Substitutions in an antibody Fv directed at a Prevotella XRE-family regulator

The surface covered by the binder consisted of helices and their adjoining loops on an XRE-family DNA-binding transcriptional regulator from an unclassified Prevotella. The target sequence may represent one domain of that protein. All structures and binding effects described here were computed, and none was measured.

Target sequence: MTDRDETRRRIGLRIAEIRAARKISQTQLAGLTGIKQGNISRIELGRYSVGLDTLETIARALGCTVDFVEAGE

Starting antibody Fv: VH: EVQLVESGGGLIQPGGSLRLSCSASEFTSYVPLETWVRQAPGKGLEWVSIINLTGNARYADSVKGRFSISRDDSRNTLYLQMNSLRAEDTAVYYCARLVLTFSVSNSLHVYLIWGQGTMVTVSS VL: QSALTQPPSASGSPGQSVTISCTGTRSDVEDLAHLSWYQQHPGKAPKLIISEVSNRASGVPARFSGSKSGNRASLTVSGLQTEDEADYYCSSINLSSPTIVFGTGTKVTVL

Structure prediction before any mutation:
Amino acid sequence: MTDRDETRRRIGLRIAEIRAARKISQTQLAGLTGIKQGNISRIELGRYSVGLDTLETIARALGCTVDFVEAGE
Amino acid sequence: EVQLVESGGGLIQPGGSLRLSCSASEFTSYVPLETWVRQAPGKGLEWVSIINLTGNARYADSVKGRFSISRDDSRNTLYLQMNSLRAEDTAVYYCARLVLTFSVSNSLHVYLIWGQGTMVTVSS
Amino acid sequence: QSALTQPPSASGSPGQSVTISCTGTRSDVEDLAHLSWYQQHPGKAPKLIISEVSNRASGVPARFSGSKSGNRASLTVSGLQTEDEADYYCSSINLSSPTIVFGTGTKVTVL
């Protein structure tokens, strides 16, 4: 298990948590982003490595931004 | 407060083309859907087109194949290219943004904010 | 083209109540999704009155209220005033398609 695998799973879970908290279904997120619902499901389960542009599109649809969090806090 | 301002309307002969623009007064990153709505004189509101964050678009059957919606996020501008115009396209054209907000209970609220409209008249 | 059905007109005297219906063509839960009401005075753009069935927009008087049951939504204007004379439209938004559907519109006359 690599650090990239852990990060992919963690970010996917975070997307699912924010989407669900905001009452947006996967099919609604698909309509907002143009990403197929099946791919949204795979991204949320950590089964896809999502590129930065795709991640930014998802973030915009959920009212979020993409940023770095400094380590060591 | 965001204000939407349409431009590009005018008088055009049947078969002609016009390009409408819609500019927003403030930058905002949470505008996932933008739309055009028209209203013929003395008639009701008619949805024309909608575009999402990646440029996927949908059109009313009455304009499909003739109209093209696009967005330029770097200029905070929405466009409607109207080709092969007909007399029945005569209307005030409104741009509108779909606002998505979340209440204190995280309930999703969805509604439209509207520009002031631009008049398109298609007449010989 | 699909539209939500509204009565073409409604009227009342000042101080009375007027109720406008908005009926979808289908009876499932997605019919009337994200239902909103817009007020339009002559020569002006539509203005949001109510979102999500019953949520009054900022600055909208409490005499405006909304409700929904099944595929039928209602806008009630109680204590009708002369400035309430306008056209009113309901709207349903499907985010998945995405699509927007408007009601046929109701002209409210204050007698």
């Amino acid at each position: 298990m690599t650090d990239r695998d852990e990060t992919r799973r963690r970010i996917g879970l975070r997307i699912a948590e924010i989407r669900a908290a905001r009452k947006i279904s996967q099919t609604q997120l698909a309509g907002l982003t143009g990403i197929k619902q099946g791919n949204i499901s795979r991204i949320e389960l950590g089964r896809y490595s999502v590129g930065l542009d795709t991640l930014e599109t998802i973030a915009r649809a959920l009212g979020c931004t993409v940023d770095f969090v400094e380590a060591g806090e | 407060e965001v204000q939407l301002v349409e431009s590009g309307g005018g008088l055009i002969q049947p078969g002609g083309s016009l390009r409408l623009s819609c500019s927003a007064s403030e930058f905002t990153s949470y505008v996932p859907l933008e739309t055009w709505v028209r209203q013929a004189p003395g008639k009701g509101l008619e949805w024309v087109s909608i575009i999402n964050l990646t440029g996927n678009a949908r059109y009313a059957d009455s304009v499909k194949g003739r109209f093209s919606i696009s967005r330029d996020d770097s200029r905070n501008t929405l466009y409607l290219q109207m080709n092969s115009l007909r007399a029945e396209d005569t209307a005030v054209y409104y741009c509108a943004r779909l606002v998505l907000t979340f209440s204190v209970s995280n309930s999703l609220h969805v509604y439209l904010i509207w520009g002031q409209g631009t008049m398109v008249t298609v007449s010989s | 083209q699909s539209a939500l059905t509204q009565p073409p007109s409604a009227s009342g005297s000042p101080g009375q109540s007027v109720t406008i219906s908005c009926t979808g063509t289908r009876s499932d839960v997605e019919d009337l999704a994200h239902l909103s009401w817009y007020q339009q005075h002559p020569g002006k753009a539509p203005k949001l009155i109510i979102s999500e069935v019953s949520n009054r927009a900022s600055g909208v008087p409490a005499r405006f209220s909304g409700s929904k049951s099944g595929n039928r939504a209602s806008l009630t204007v109680s204590g009708l005033q002369t400035e309430d004379e306008a056209d009113y439209y309901c709207s349903s938004i499907n985010l998945s398609s995405p699509t927007i559907v408007f009601g046929t519109g109701t002209k409210v006359t204050v007698l």

Binder residues carry the prefix H: (heavy chain) or L: (light chain), and target residues carry none. Numbering is sequential along each chain rather than by an antibody scheme. Each trial modified the best design so far, the incumbent, and was compared with it.

In the starting model, CDR-H1 and CDR-H2 covered G31 to T33 and T57 to G63. CDR-H3 lay against A21, R22 and I24, CDR-L3 met T27 and Q28, and framework residue H:D73 formed a salt bridge with R60.

Trial 1 made L:N55I in CDR-L2, which left predicted binding essentially unchanged. Neither side chain kept a steady contact with the target, so the added hydrophobic surface had no evident partner. The starting design remained the incumbent.

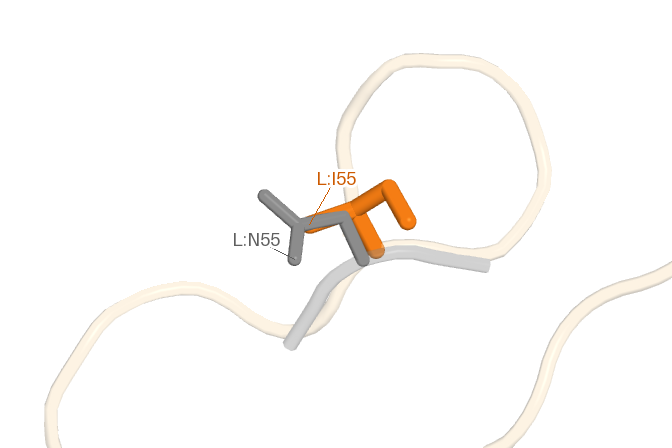
L:N55I, with no target residue near enough to draw; close-ups show the old side chain in gray, the new one in orange and target residues in blue. The close-ups each come from a single predicted structure, whose polar contacts are dashed; the discussion ignores those that don't recur across predictions.

In trial 2, H:Y30Q in CDR-H1 was about neutral in the calculation and was not kept. Tyrosine had packed along R60 to G63 and hydrogen-bonded to the A61 backbone, whereas glutamine only grazed R60 and G63. The contacts do not explain why this loss cost so little.

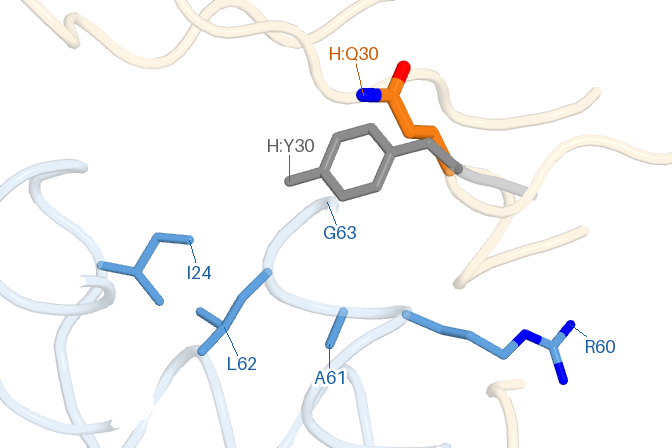
H:Y30Q beside target residues I24 and R60 to G63.

Trial 3 combined H:T54Y and H:N56T in CDR-H2, a pair predicted to impair binding severely. H:T54 had hydrogen-bonded to the T33 backbone, and H:N56 had lightly touched T33 and G34. The variant could not be placed reliably on the target and was discarded. A bulky ring may fit poorly so near the target backbone, but the two effects could not be separated.

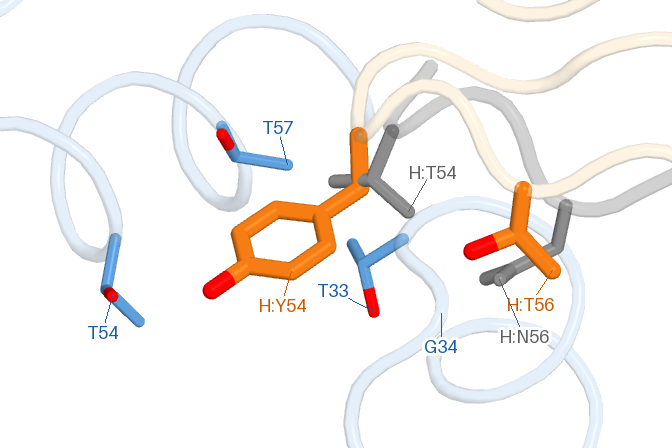
H:T54Y and H:N56T with target residues T33, G34, T54 and T57.

The CDR-L3 substitution L:S96R, in trial 4, was predicted to weaken binding and was dropped. Serine had packed against T27. Arginine kept that contact, added a hydrogen bond to T27 and reached Q28, while H:N52 lost its packing on L32. Burying part of a charge without an acidic partner may have outweighed the new contacts.

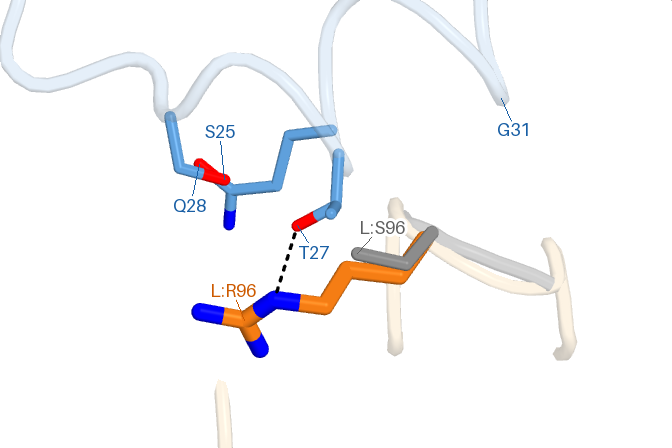
L:S96R with target residues S25, T27, Q28 and G31.

Trial 5 paired H:Y30R with H:T54N and gave a predicted gain. Arginine gave up the tyrosine's contacts with A61 to G63, still packed on R60 and formed a salt bridge with E56. Asparagine retained the hydrogen bond to the T33 backbone, packed on that residue and added a hydrogen bond between the two main chains. Elsewhere, H:F102 reached L62, and the bridge from H:D73 to R60 was lost. Either substitution could have been responsible, and both entered the new incumbent.

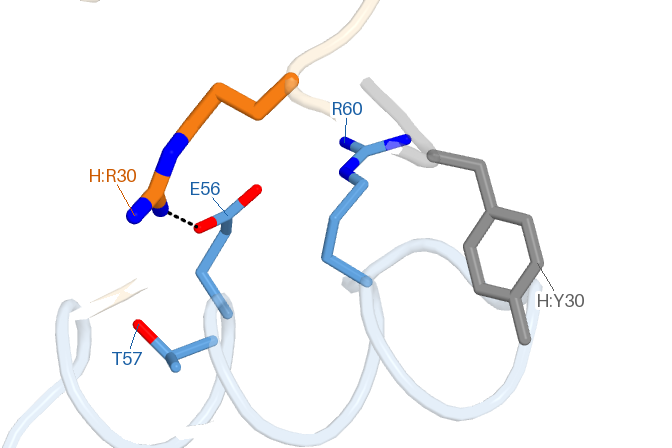
H:Y30R with target residues E56, T57 and R60, the old binder laid onto the new pose.

In trial 6, H:P32M in CDR-H1 and H:N54D produced a large predicted loss, and neither was retained. Proline had packed on L32, but methionine found no steady contact. Aspartate lost the hydrogen bonds to T33 and only brushed the target, and the E56 salt bridge also disappeared. Unlike the asparagine amide, a carboxylate cannot donate a hydrogen bond to a backbone carbonyl, although removing the proline may also have loosened CDR-H1.

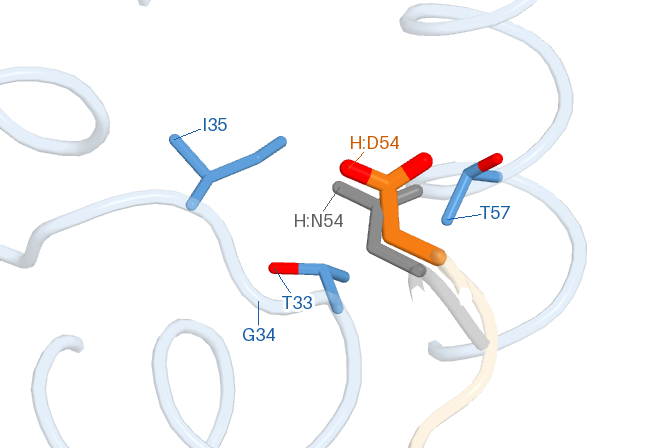
H:N54D with target residues T33, G34, I35 and T57.

Trial 7 introduced H:N52T in CDR-H2 and L:L95M in CDR-L3, which together were strongly disfavored by the calculation. H:N52 had hydrogen-bonded to the G31 backbone and packed on L32, while threonine lay against G34 instead. Methionine preserved the leucine's contact with Q28 and extended to L32, but neighboring L:S96 lost hydrogen bonds to T27 and the Q28 backbone. With changes on both chains, the cause was unresolved, and the incumbent stood.

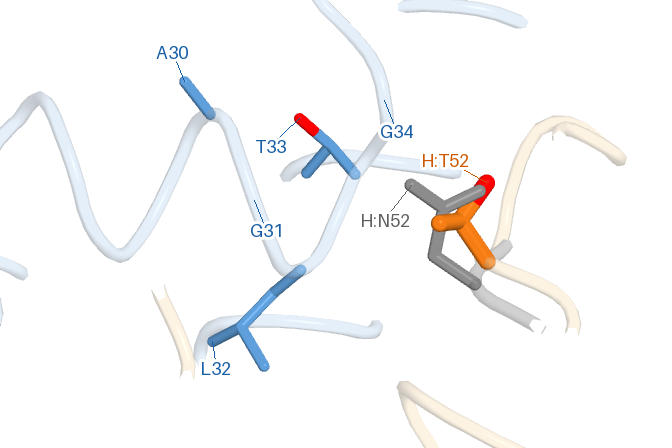
H:N52T with target residues A30 to G34.

H:S29T in CDR-H1 and H:F102L in CDR-H3, tested in trial 8, were predicted to impair binding and were set aside. Threonine packed on and hydrogen-bonded to R60, which serine had scarcely touched. Phenylalanine had spanned R22, I24 and L62, whereas leucine kept only R22, and H:L100 lost its contact with L32. Reduced nonpolar packing may have contributed, but the pairing prevented attribution to either position.

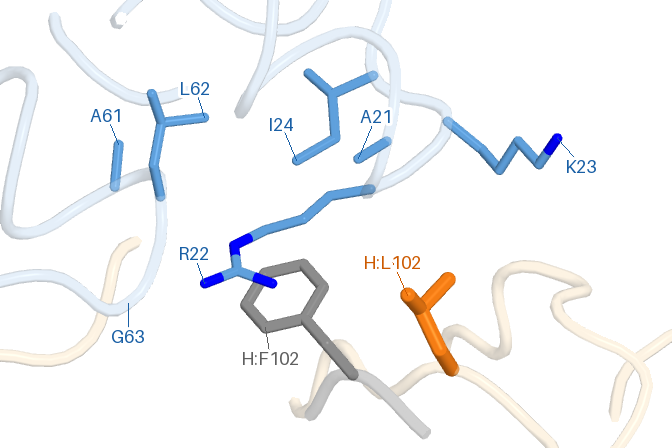
H:F102L with target residues A21 to I24 and A61 to G63.

Trial 9 made H:L53Q in CDR-H2 together with H:F102V, and the pair was predicted to weaken binding greatly. H:L53 had packed against T33, T57, R60 and A61 while its main chain bonded to that of L32. Glutamine hydrogen-bonded to R60 and the L32 and T57 backbones but packed only on T57, and H:N54 lost its main-chain bond to T33. Valine at H:102 reached only R22. The new polar contacts apparently did not compensate for the lost packing, and both substitutions were rejected.

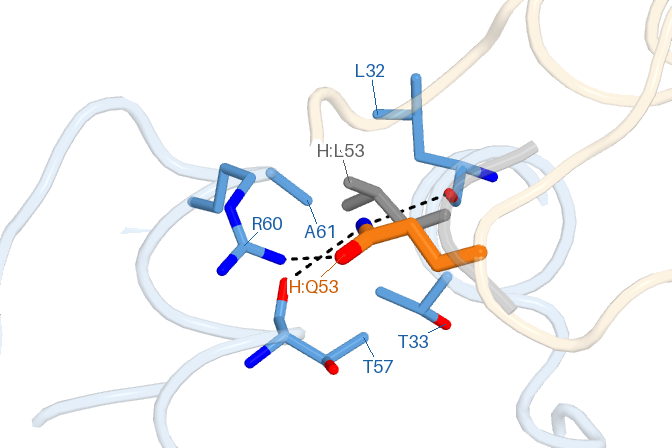
H:L53Q with target residues L32, T33, T57, R60 and A61.

In trial 10, H:N52V was predicted to improve binding and was carried forward. Valine gave up the asparagine's hydrogen bond to G31 and packing on L32, and only skimmed G31 to G34. However, H:L53 now packed on L32, H:N54 gained a hydrogen bond to the G34 backbone and H:V31 met R60, although H:R30 lost its bridge to E56. The benefit was probably indirect, through a reseating of CDR-H2. Shape alone may not account for it, since the similarly shaped threonine had accompanied a predicted loss in trial 7, albeit with another substitution.

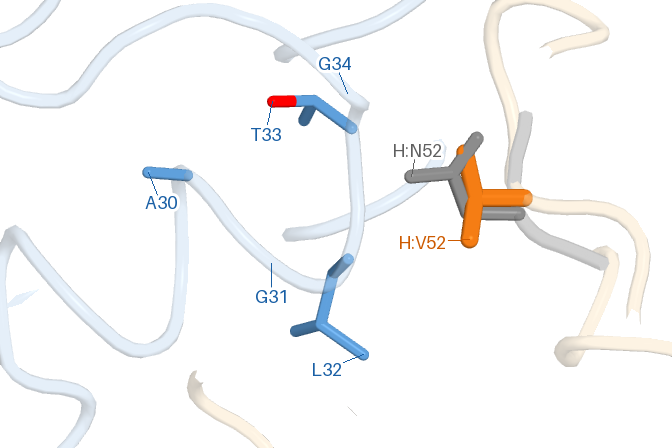
H:N52V with target residues A30 to G34.

Trial 11 combined H:R30Y with H:F102L and was favored by the calculation, becoming the incumbent. Arginine had by then packed only on G63. The restored tyrosine covered A61 to G63 and hydrogen-bonded to the A61 backbone, and H:D73 regained its salt bridge with R60. Leucine kept R22 and exchanged I24 for K23, which H:L108 also engaged. Since H:F102L had been part of the predicted loss in trial 8, the result may reflect the tyrosine or the changed background, but neither substitution was isolated.

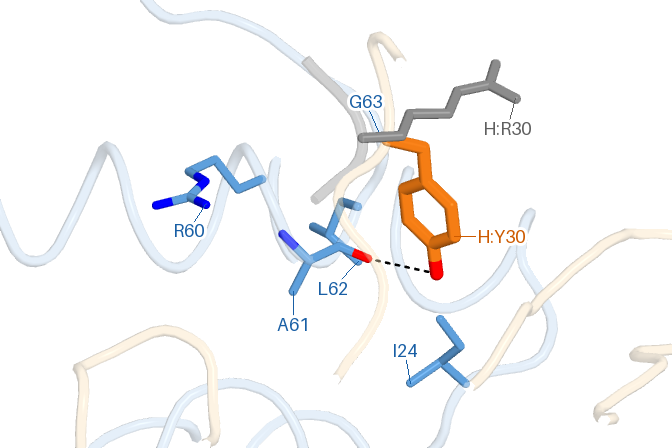
H:R30Y with target residues I24 and R60 to G63.

The CDR-H3 substitutions H:N106G and H:L108Y, in trial 12, had no clear effect on predicted binding and were not adopted. Both original residues had packed on K23. Glycine made only marginal contact with A21 and R22, while tyrosine packed on R22 and I24 and hydrogen-bonded to the A61 and G63 backbones. These additions may have been offset by the loss of K23 packing and of the H:D73 salt bridge.

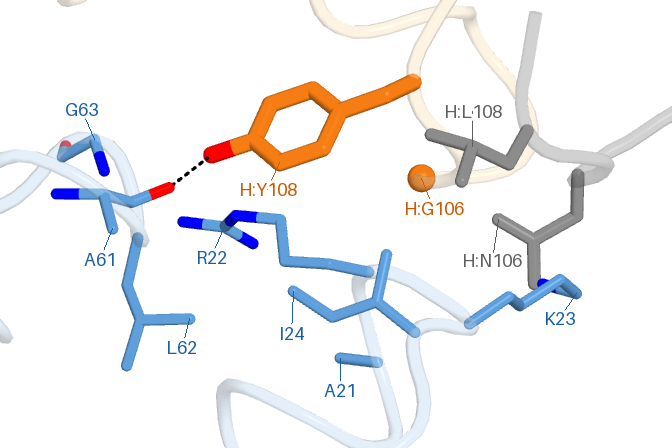
H:N106G and H:L108Y with target residues A21 to I24 and A61 to G63.

Trial 13 tested L:P98M in CDR-L3, with little predicted change. Methionine kept the proline's contact with G31 and added L32, while H:Y30 lost contact with G63. The longer side chain appeared to be tolerated, and the proline stayed.

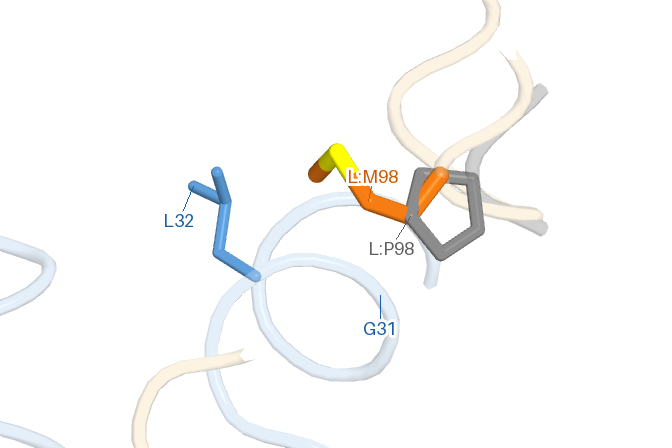
L:P98M with target residues G31 and L32.

In trial 14, H:N54L caused a large predicted loss and was discarded. Leucine kept the main-chain bond to T33 and packed on T33, I35 and T57, but could not reproduce the asparagine's side-chain hydrogen bonds to the T33 and G34 backbones. This single substitution suggested that an exposed stretch of target backbone was better served by an amide than by a similarly sized nonpolar group.

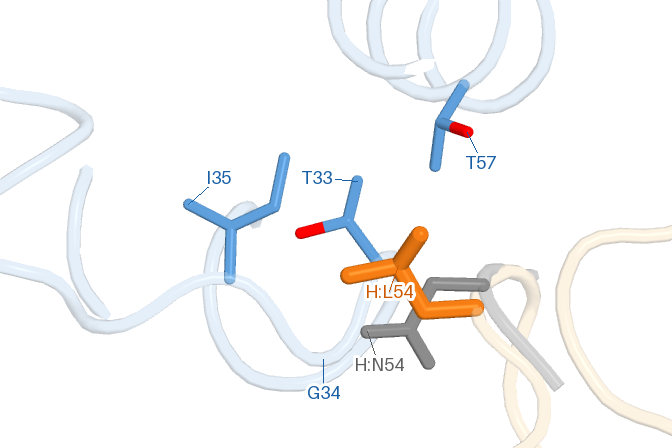
H:N54L with target residues T33, G34, I35 and T57.

Trial 15 brought together H:N54T and H:L108R, which were predicted to impair binding markedly and were not kept. The asparagine had bonded to T33 and G34 and the leucine had packed on K23, but the variant yielded no dependable binding arrangement. Threonine had been compatible with the starting complex, so repulsion between the new arginine and R22 or K23 may have added to the cost of losing the amide.

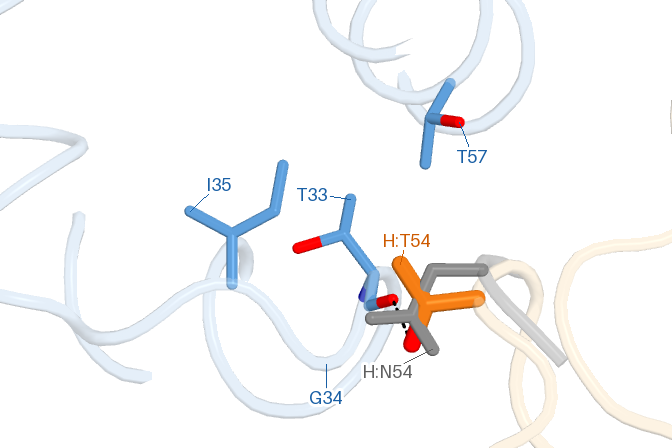
H:N54T with target residues T33, G34, I35 and T57.

The best design overall was that of trial 11, which differed from the start by H:N52V, H:T54N and H:F102L. It was predicted to bind far better than the starting Fv, and its interface was modelled with confidence.

Final design: VH: EVQLVESGGGLIQPGGSLRLSCSASEFTSYVPLETWVRQAPGKGLEWVSIIVLNGNARYADSVKGRFSISRDDSRNTLYLQMNSLRAEDTAVYYCARLVLTLSVSNSLHVYLIWGQGTMVTVSS VL: QSALTQPPSASGSPGQSVTISCTGTRSDVEDLAHLSWYQQHPGKAPKLIISEVSNRASGVPARFSGSKSGNRASLTVSGLQTEDEADYYCSSINLSSPTIVFGTGTKVTVL

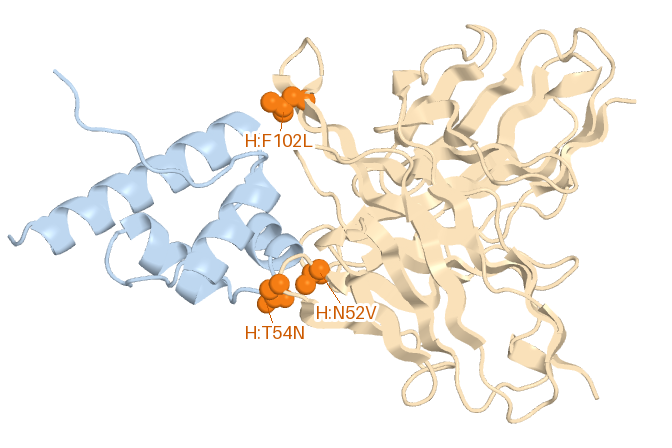
The final complex, with the target in pale blue, the binder in pale orange and side chains that differ from the start as orange spheres.

The predictions favored a binder that read the backbone of L32 to G34 through CDR-H2. The clearest preferences were asparagine at H:54, hydrogen-bonding to T33 and G34, and valine over asparagine at H:52. Leucine at H:53 covered L32, R60 and A61, with H:L33 and H:L100 also packing on L32. Tyrosine at H:30 suited A61 to G63, though it was replaceable in the starting design, and H:D73 complemented R60. Nonpolar side chains at H:102 and H:108 lay along R22 and K23, while L:L95, L:S96 and L:P98 covered Q28, T27 and G31, respectively.

The calculations argued most directly against leucine at H:54 and arginine at L:96. Paired substitutions also cautioned against aspartate, tyrosine or a return to threonine at H:54, glutamine at H:53, arginine at H:108 and removal of H:P32. Extra contacts alone did not secure a predicted gain, and the favored designs preserved both the hydrogen bonds to the T33 backbone and the nonpolar packing beside them.